The binder covers a mixed surface of helices, strand residues and glycine-rich loops on 4-diphosphocytidyl-2-C-methyl-D-erythritol kinase from Chromobacterium violaceum, where hydrophobic patches lie among charged side chains. All structures and binding effects described here come from computation, not from measurement.

Target sequence: MQHPFHSYPAPAKLNLLLHVVGKRPDGYHLLETVFRFIDFGDTLELAVRDDGQIVLLTPTDGVPPEQDLTVRAARLLQRESGCRLGASIKLEKRTPMGGGLGGGSSDAATALIALNRLWGLAWPRERLQALGLQLGADVPVFIFGRNALATGVGEVLEPIPLKPAWYLVIHPQVHVSTIEVFRNFSQTVLTEIGRVGIMRILETTQQRRNDLQSVVEKRFPAVNEVLSELRKYGSPLMTGSGSCVFLEFESKDEADKVYRVLSQKYQGFVAEGLDVHPLFDSAE

The starting design, an 88-residue minibinder: MTATDEQLRDALAAARAFLRERQDPDSGFVRLSSDELAELADIFERHGVDVQEVEAALSRRIGSQAVENFLEFLLGESPDAIVAILRR

This is the structural model for those sequences.
Amino acid sequence: MQHPFHSYPAPAKLNLLLHVVGKRPDGYHLLETVFRFIDFGDTLELAVRDDGQIVLLTPTDGVPPEQDLTVRAARLLQRESGCRLGASIKLEKRTPMGGGLGGGSSDAATALIALNRLWGLAWPRERLQALGLQLGADVPVFIFGRNALATGVGEVLEPIPLKPAWYLVIHPQVHVSTIEVFRNFSQTVLTEIGRVGIMRILETTQQRRNDLQSVVEKRFPAVNEVLSELRKYGSPLMTGSGSCVFLEFESKDEADKVYRVLSQKYQGFVAEGLDVHPLFDSAE
Amino acid sequence: MTATDEQLRDALAAARAFLRERQDPDSGFVRLSSDELAELADIFERHGVDVQEVEAALSRRIGSQAVENFLEFLLGESPDAIVAILRR
């Protein structure tokens, strides 16, 4: 029996700032970061299957379907819920891979939210968040569905209001290994700023920092070059562990103007900052 | 890549063993702390292999740069299969 496909957005995110504020005895770094969803991302199309199979209809060359994070998300939900239904998955990738934009994590979160509804499981948001954490540290925020101040290892989320903004995002087209970033990160633990301090820092772009950025700038000349170019137009930052970098603007016109110049040399896009995840109401 | 096939195979086998010891027994997923990621990099280095080069090469082919996907790829594919992919 063929079920209809339903289309679901999987938006990218930015880290508007990122502080490394401690280290747990088990070796995980403690973070203080602000996640913002942006109006740019992947699209996931899902159809229910009666045969219980999870089928990826848009495989990536050289990648076994079992390794795809959306397939893994669907299988995880299926296994943990005991659901006998399956899914056909089509994935339209627009978010640059490995850019600190959360593309794969967003896809996984969208799969969990959508299949929870399509399979009639009615799991609460918090349960989906806990499941998403097994798939990746950034998955829970996309299920949480609000722009968030994140602490702990990134899993302690609280909503944070953000002003309207537009973002010019540049992808330096270099792979930044998370393994190498943390292997070379030896900075003294910085003091946690806390919610009040974070809210004040968010008023302007000049005081924001990403504590992982200095390691990446030192080790990846392409990232350093793009950051240097963007400094001519404002206060850029790297998002997450990189490699994407971004500028924040108060108007789309100013972002577009700068991007018209930069797009002659660099790959990127302009996107509006979102107030809430498009699927917020769908996750309960 | 300057590493020989044997160096790559040995590094990948050691990395796979390291990951299997840290695999969630229920879900089969693996997550590493930053210290464990550094240890993984040291495993490759001890075999004369630069993990950044391996990760970059595999990320281009698999279309994913998330570290979780890299780790799962190392678990899910034999060292011989990965060497073949890297040498293409």

Each variant is compared with the working design, the best sequence so far.

Leu37Lys, in the binder's second helix, is predicted to bind more tightly and is kept. Like leucine, lysine rests against target Ile179, and its long hydrocarbon stem may preserve that contact while its charged tip stays hydrated. The whole binder also shifts, and its Gln65 gains a hydrogen bond to target Asp68, so the benefit need not be local.

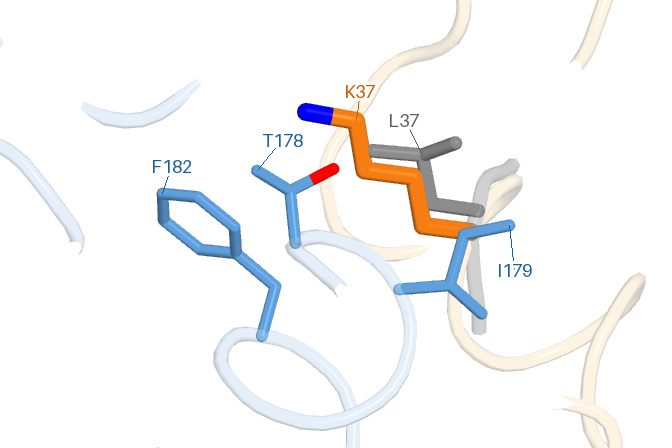
Leu37Lys beside target Thr178, Ile179 and Phe182, with the old side chain gray, the new one orange and target residues blue. Only one of the repeated predictions is pictured each time, with dashes for its possible hydrogen bonds; the text follows the consensus of the predictions, so the two can differ.

With Ile62Leu, in the third helix, computed binding goes up, and the mutation joins the working design. Isoleucine touches target loop residues Gly62 and Val63, whereas leucine, which branches farther from the backbone, touches only Gly62. These contacts do not explain the gain.

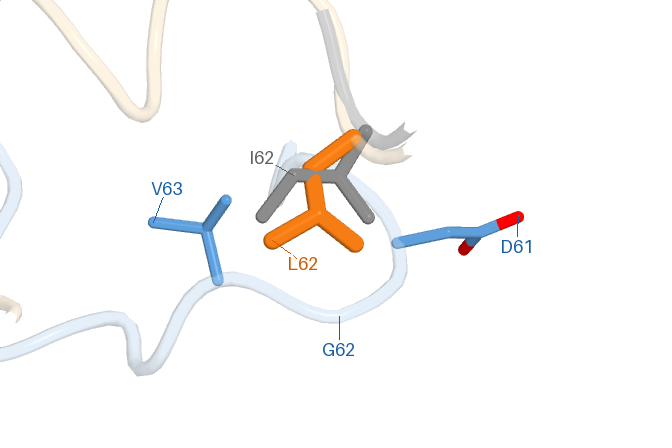
Ile62Leu near target Asp61, Gly62 and Val63.

Glu68Asn, in the fourth helix, is predicted to destabilize the complex, so glutamate stays. Both side chains lie against target Met97, but only glutamate hydrogen-bonds to the backbone of target Gly104. The shorter, neutral asparagine probably cannot reach it.

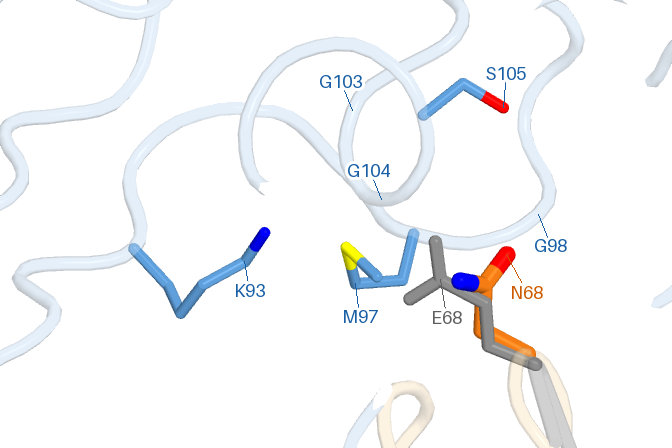
Glu68Asn with target Met97, Gly104 and their neighbors.

The Ser34Gly variant, altered in the second helix, is expected to be a stronger binder and becomes the working design. Glycine gives up serine's hydrogen bond to target His29 and its contact with Phe182, but retains the backbone-to-backbone hydrogen bond with target Gly27. Next door, binder Asp35 gains contact with target Lys23. Removing the side chain may let this part of the helix settle better.

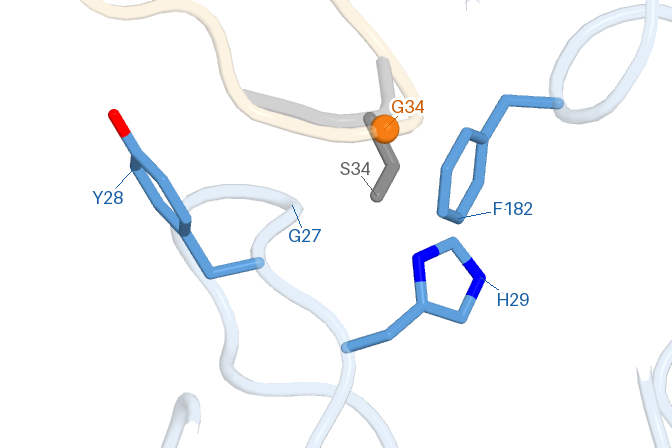
Ser34Gly among target Gly27, Tyr28, His29 and Phe182.

Ala56Pro, in the third helix, sends computed binding sharply down and is dropped. Proline makes fuller contact with target His175 than alanine does, but binder Gln65 loses its hydrogen bonds to target Thr60 and Asp68, and binder Val67 leaves His175. Proline lacks the amide hydrogen a helix relies on, so distortion is a plausible cause.

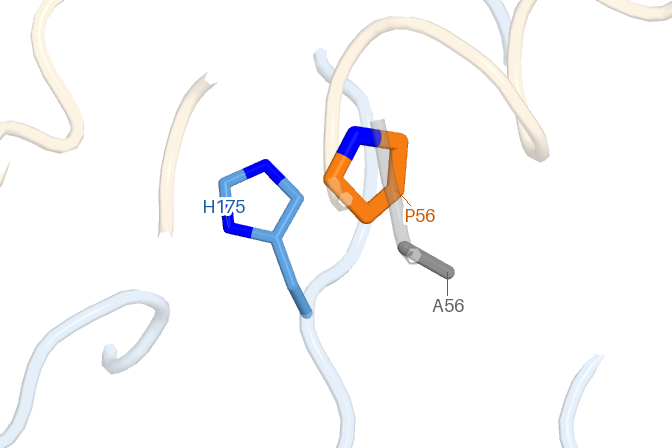
Ala56Pro beside target His175.

Phe29Ile, in a binder loop, leaves predicted binding about the same, and phenylalanine is retained. The ring lies against target Arg72, Leu76, Gln134 and Leu135, while the smaller isoleucine reaches only Leu76 and Gln134. New contacts elsewhere, including a hydrogen bond from binder Arg31 to the backbone of target Leu133, may compensate.

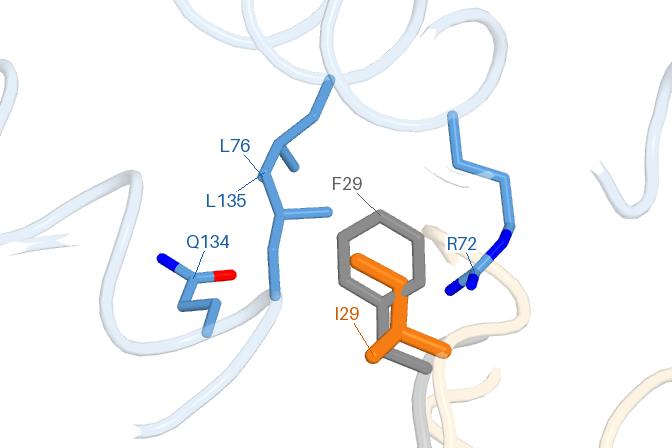
Phe29Ile with target Arg72, Leu76, Gln134 and Leu135.

Together, Ala66Val and Val67Ala in the fourth helix and Phe73Tyr in the fifth are predicted to stabilize the complex, and all three carry forward. Binder position 67 trades target His175 for Met97. Before and after, position 66 only grazes target Val63, and position 73 only brushes the loop around target Gly62 and nearby Gln67. Elsewhere, binder Lys37, Ser59 and Gln65 gain contacts with target Thr178, His175 and Val63, respectively. This suggests a broader adjustment of fit, which cannot be credited to any one mutation.

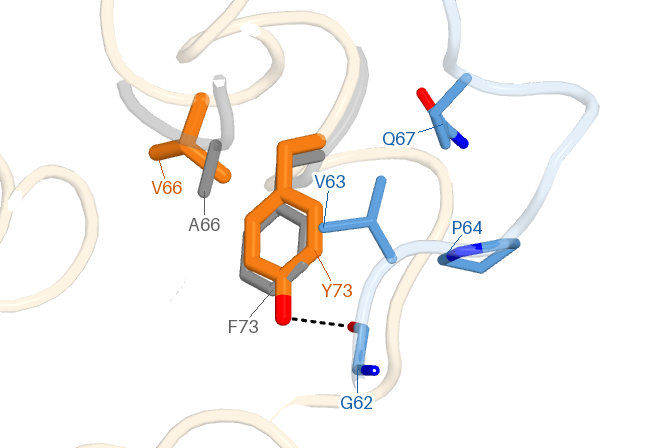
Phe73Tyr and Ala66Val near target Gly62, Val63, Pro64 and Gln67.

Computed binding hardly moves with the loop mutation Gly28Asp, which is not adopted. Glycine has no steady contact, and aspartate merely skims target Arg72 without forming the salt bridge their opposite charges might allow. Binder Asn69 also loses its hydrogen bond to the backbone of target Gln67.

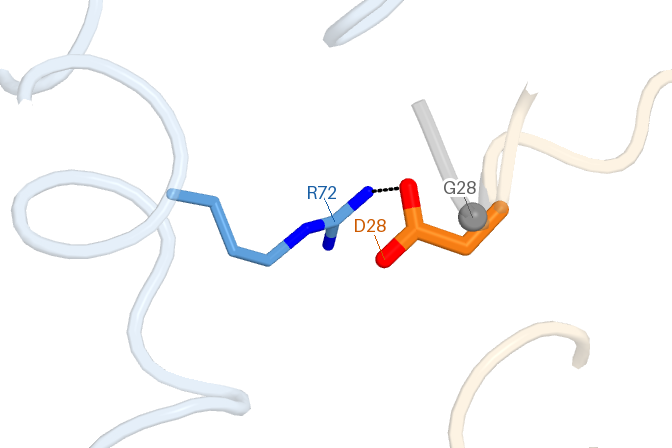
Gly28Asp beside target Arg72.

Glu68Asn, now made in the updated working design, is again predicted to bind more weakly and is set aside. Glutamate's hydrogen bond to the backbone of target Gly104 gives way to a glancing touch. The same loss in two backgrounds strengthens the inference that this bond matters.

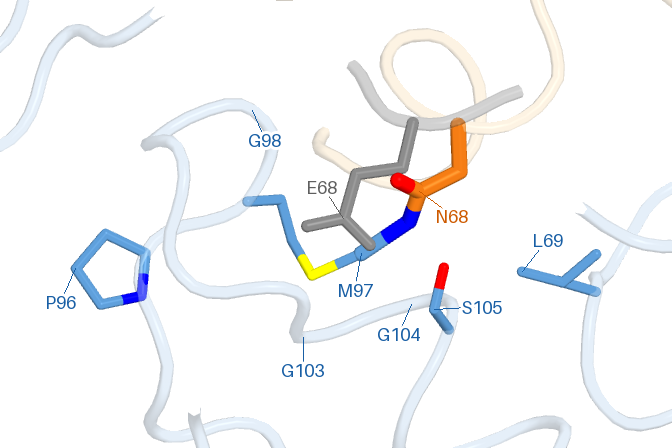
Glu68Asn near target Met97, Gly103, Gly104 and Ser105.

The variant combining Ala41Arg, Gln52Thr and Ala67Ser, in the second, third and fourth helices, is expected to be a far weaker binder and is discarded. In the working design, Ala41 sits against target Arg183, Gln52 hydrogen-bonds to the backbone of target His175 and Ser177, and Ala67 meets target Met97. The variant cannot be placed reliably on the target, so its contacts are unknown. Repulsion between arginines or threonine's short reach could contribute, but neither is isolated here.

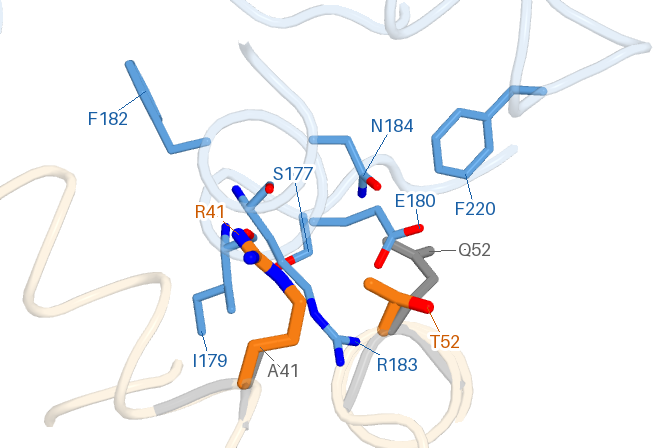
Gln52Thr and Ala41Arg laid onto the working design's pose, near target Ser177, Glu180, Arg183 and Phe220.

Gln52Asp on its own is predicted to destabilize the complex greatly, so glutamine remains. Aspartate gains a salt bridge with target Arg219, yet forfeits the hydrogen bonds to the backbone of target His175 and Ser177 and the contact with Phe220. It is shorter than glutamine, cannot donate hydrogen bonds, and puts negative charge beside target Glu180. The new salt bridge apparently cannot repay those costs.

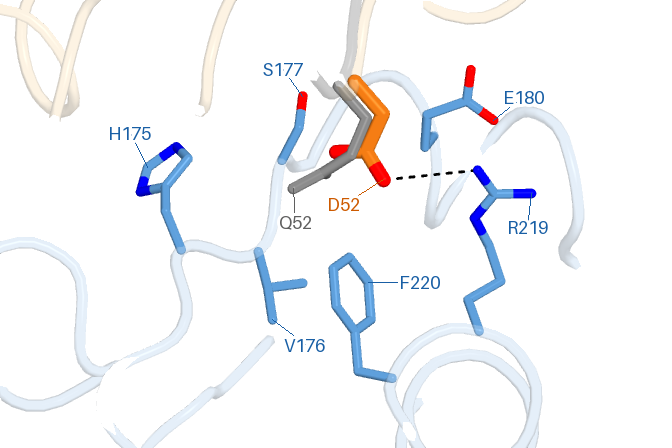
Gln52Asp among target His175, Ser177, Glu180, Arg219 and Phe220.

When Gly34Pro in the second helix comes with Glu55Tyr and Leu62Ala in the third, computed binding goes down steeply, and the working design stands. Beforehand, binder Gly34 bonds with the backbone of target Gly27, Glu55 hydrogen-bonds to target His175 and Ser177, and Leu62 covers target Gly62 and Val63. No trustworthy bound arrangement emerges for the variant. A constrained backbone, a bulky ring or a shortened hydrophobic side chain could each be responsible.

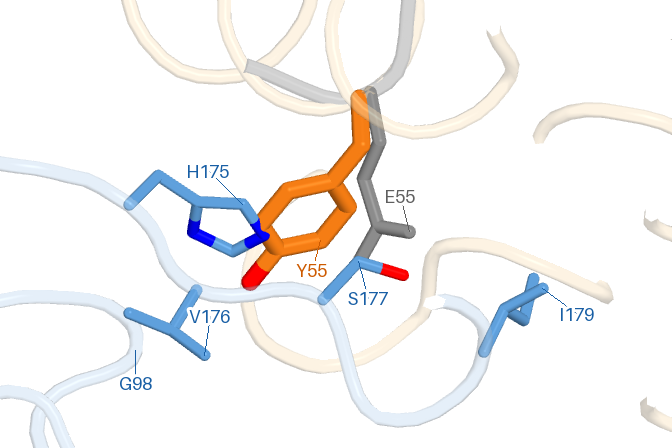
Glu55Tyr laid onto the working design's pose, near target His175, Ser177 and Ile179.

Ala56Leu is predicted to bind much more weakly and is not kept. Alanine now sits against target His175, whereas the larger leucine scarcely touches it. Binder Ser59 also loses His175, and binder Gln65 loses target Val63. Taken with the proline result, this suggests that position 56 suits a small, helix-friendly residue.

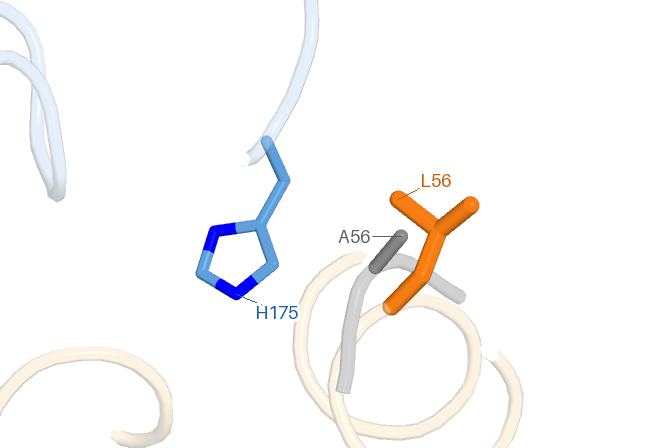
Ala56Leu beside target His175.

Phe29Leu makes no appreciable difference to computed binding, so phenylalanine stays. Leucine preserves the contacts with target Arg72 and Leu135 and adds Leu69, while binder Asn69 loses its bond to the backbone of target Gln67. As with isoleucine, a hydrophobic side chain seems to suffice without a ring.

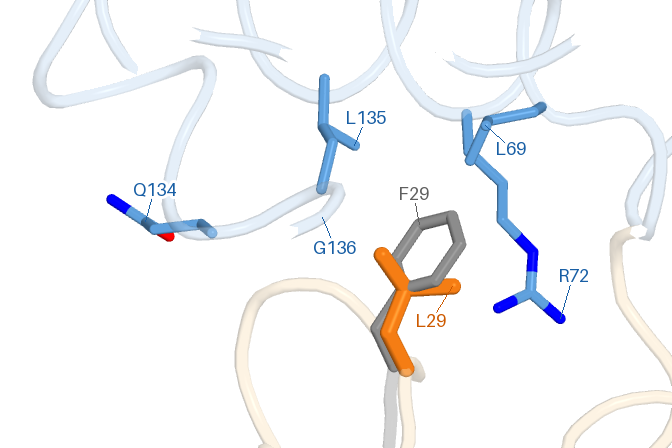
Phe29Leu with target Leu69, Arg72 and Leu135.

The best design overall carries Ser34Gly, Leu37Lys, Ile62Leu, Ala66Val, Val67Ala and Phe73Tyr, and is predicted to bind far more tightly than the starting design, with a confidently modelled interface.

Final sequence: MTATDEQLRDALAAARAFLRERQDPDSGFVRLSGDEKAELADIFERHGVDVQEVEAALSRRLGSQVAENFLEYLLGESPDAIVAILRR

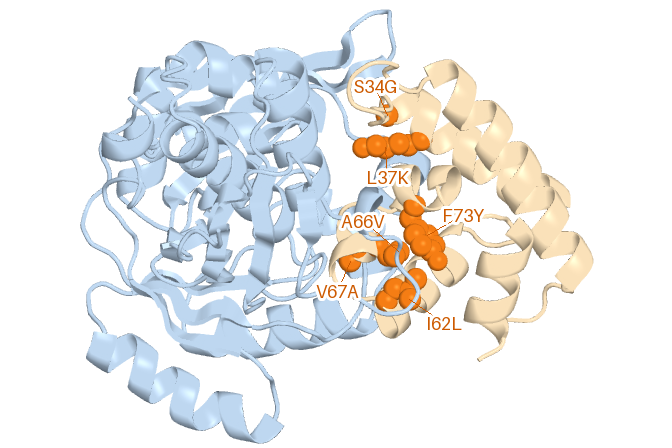
The final complex, with the target pale blue, the binder pale orange and side chains that differ from the start as orange spheres.

Against this target, the predictions favor polar side chains long enough to reach exposed backbone: binder Gln52 for target His175 and Ser177, and Glu68 for target Gly104. They also favor glycine at binder position 34, alanine at 56, lysine at 37 against target Ile179, leucine at 62, and Val66, Ala67 and Tyr73 as a set. Position 29 accepts phenylalanine, isoleucine or leucine. The modelled interface further includes hydrogen bonds from binder Glu55 and salt bridges from binder Asp35 to target Lys23 and from binder Asp42 and Glu45 to target Arg183, though no variant tests these alone. The predictions argue against proline or bulk at position 56 and against shortening the side chains at 52 and 68, even when, as at 52, a new salt bridge comes in exchange.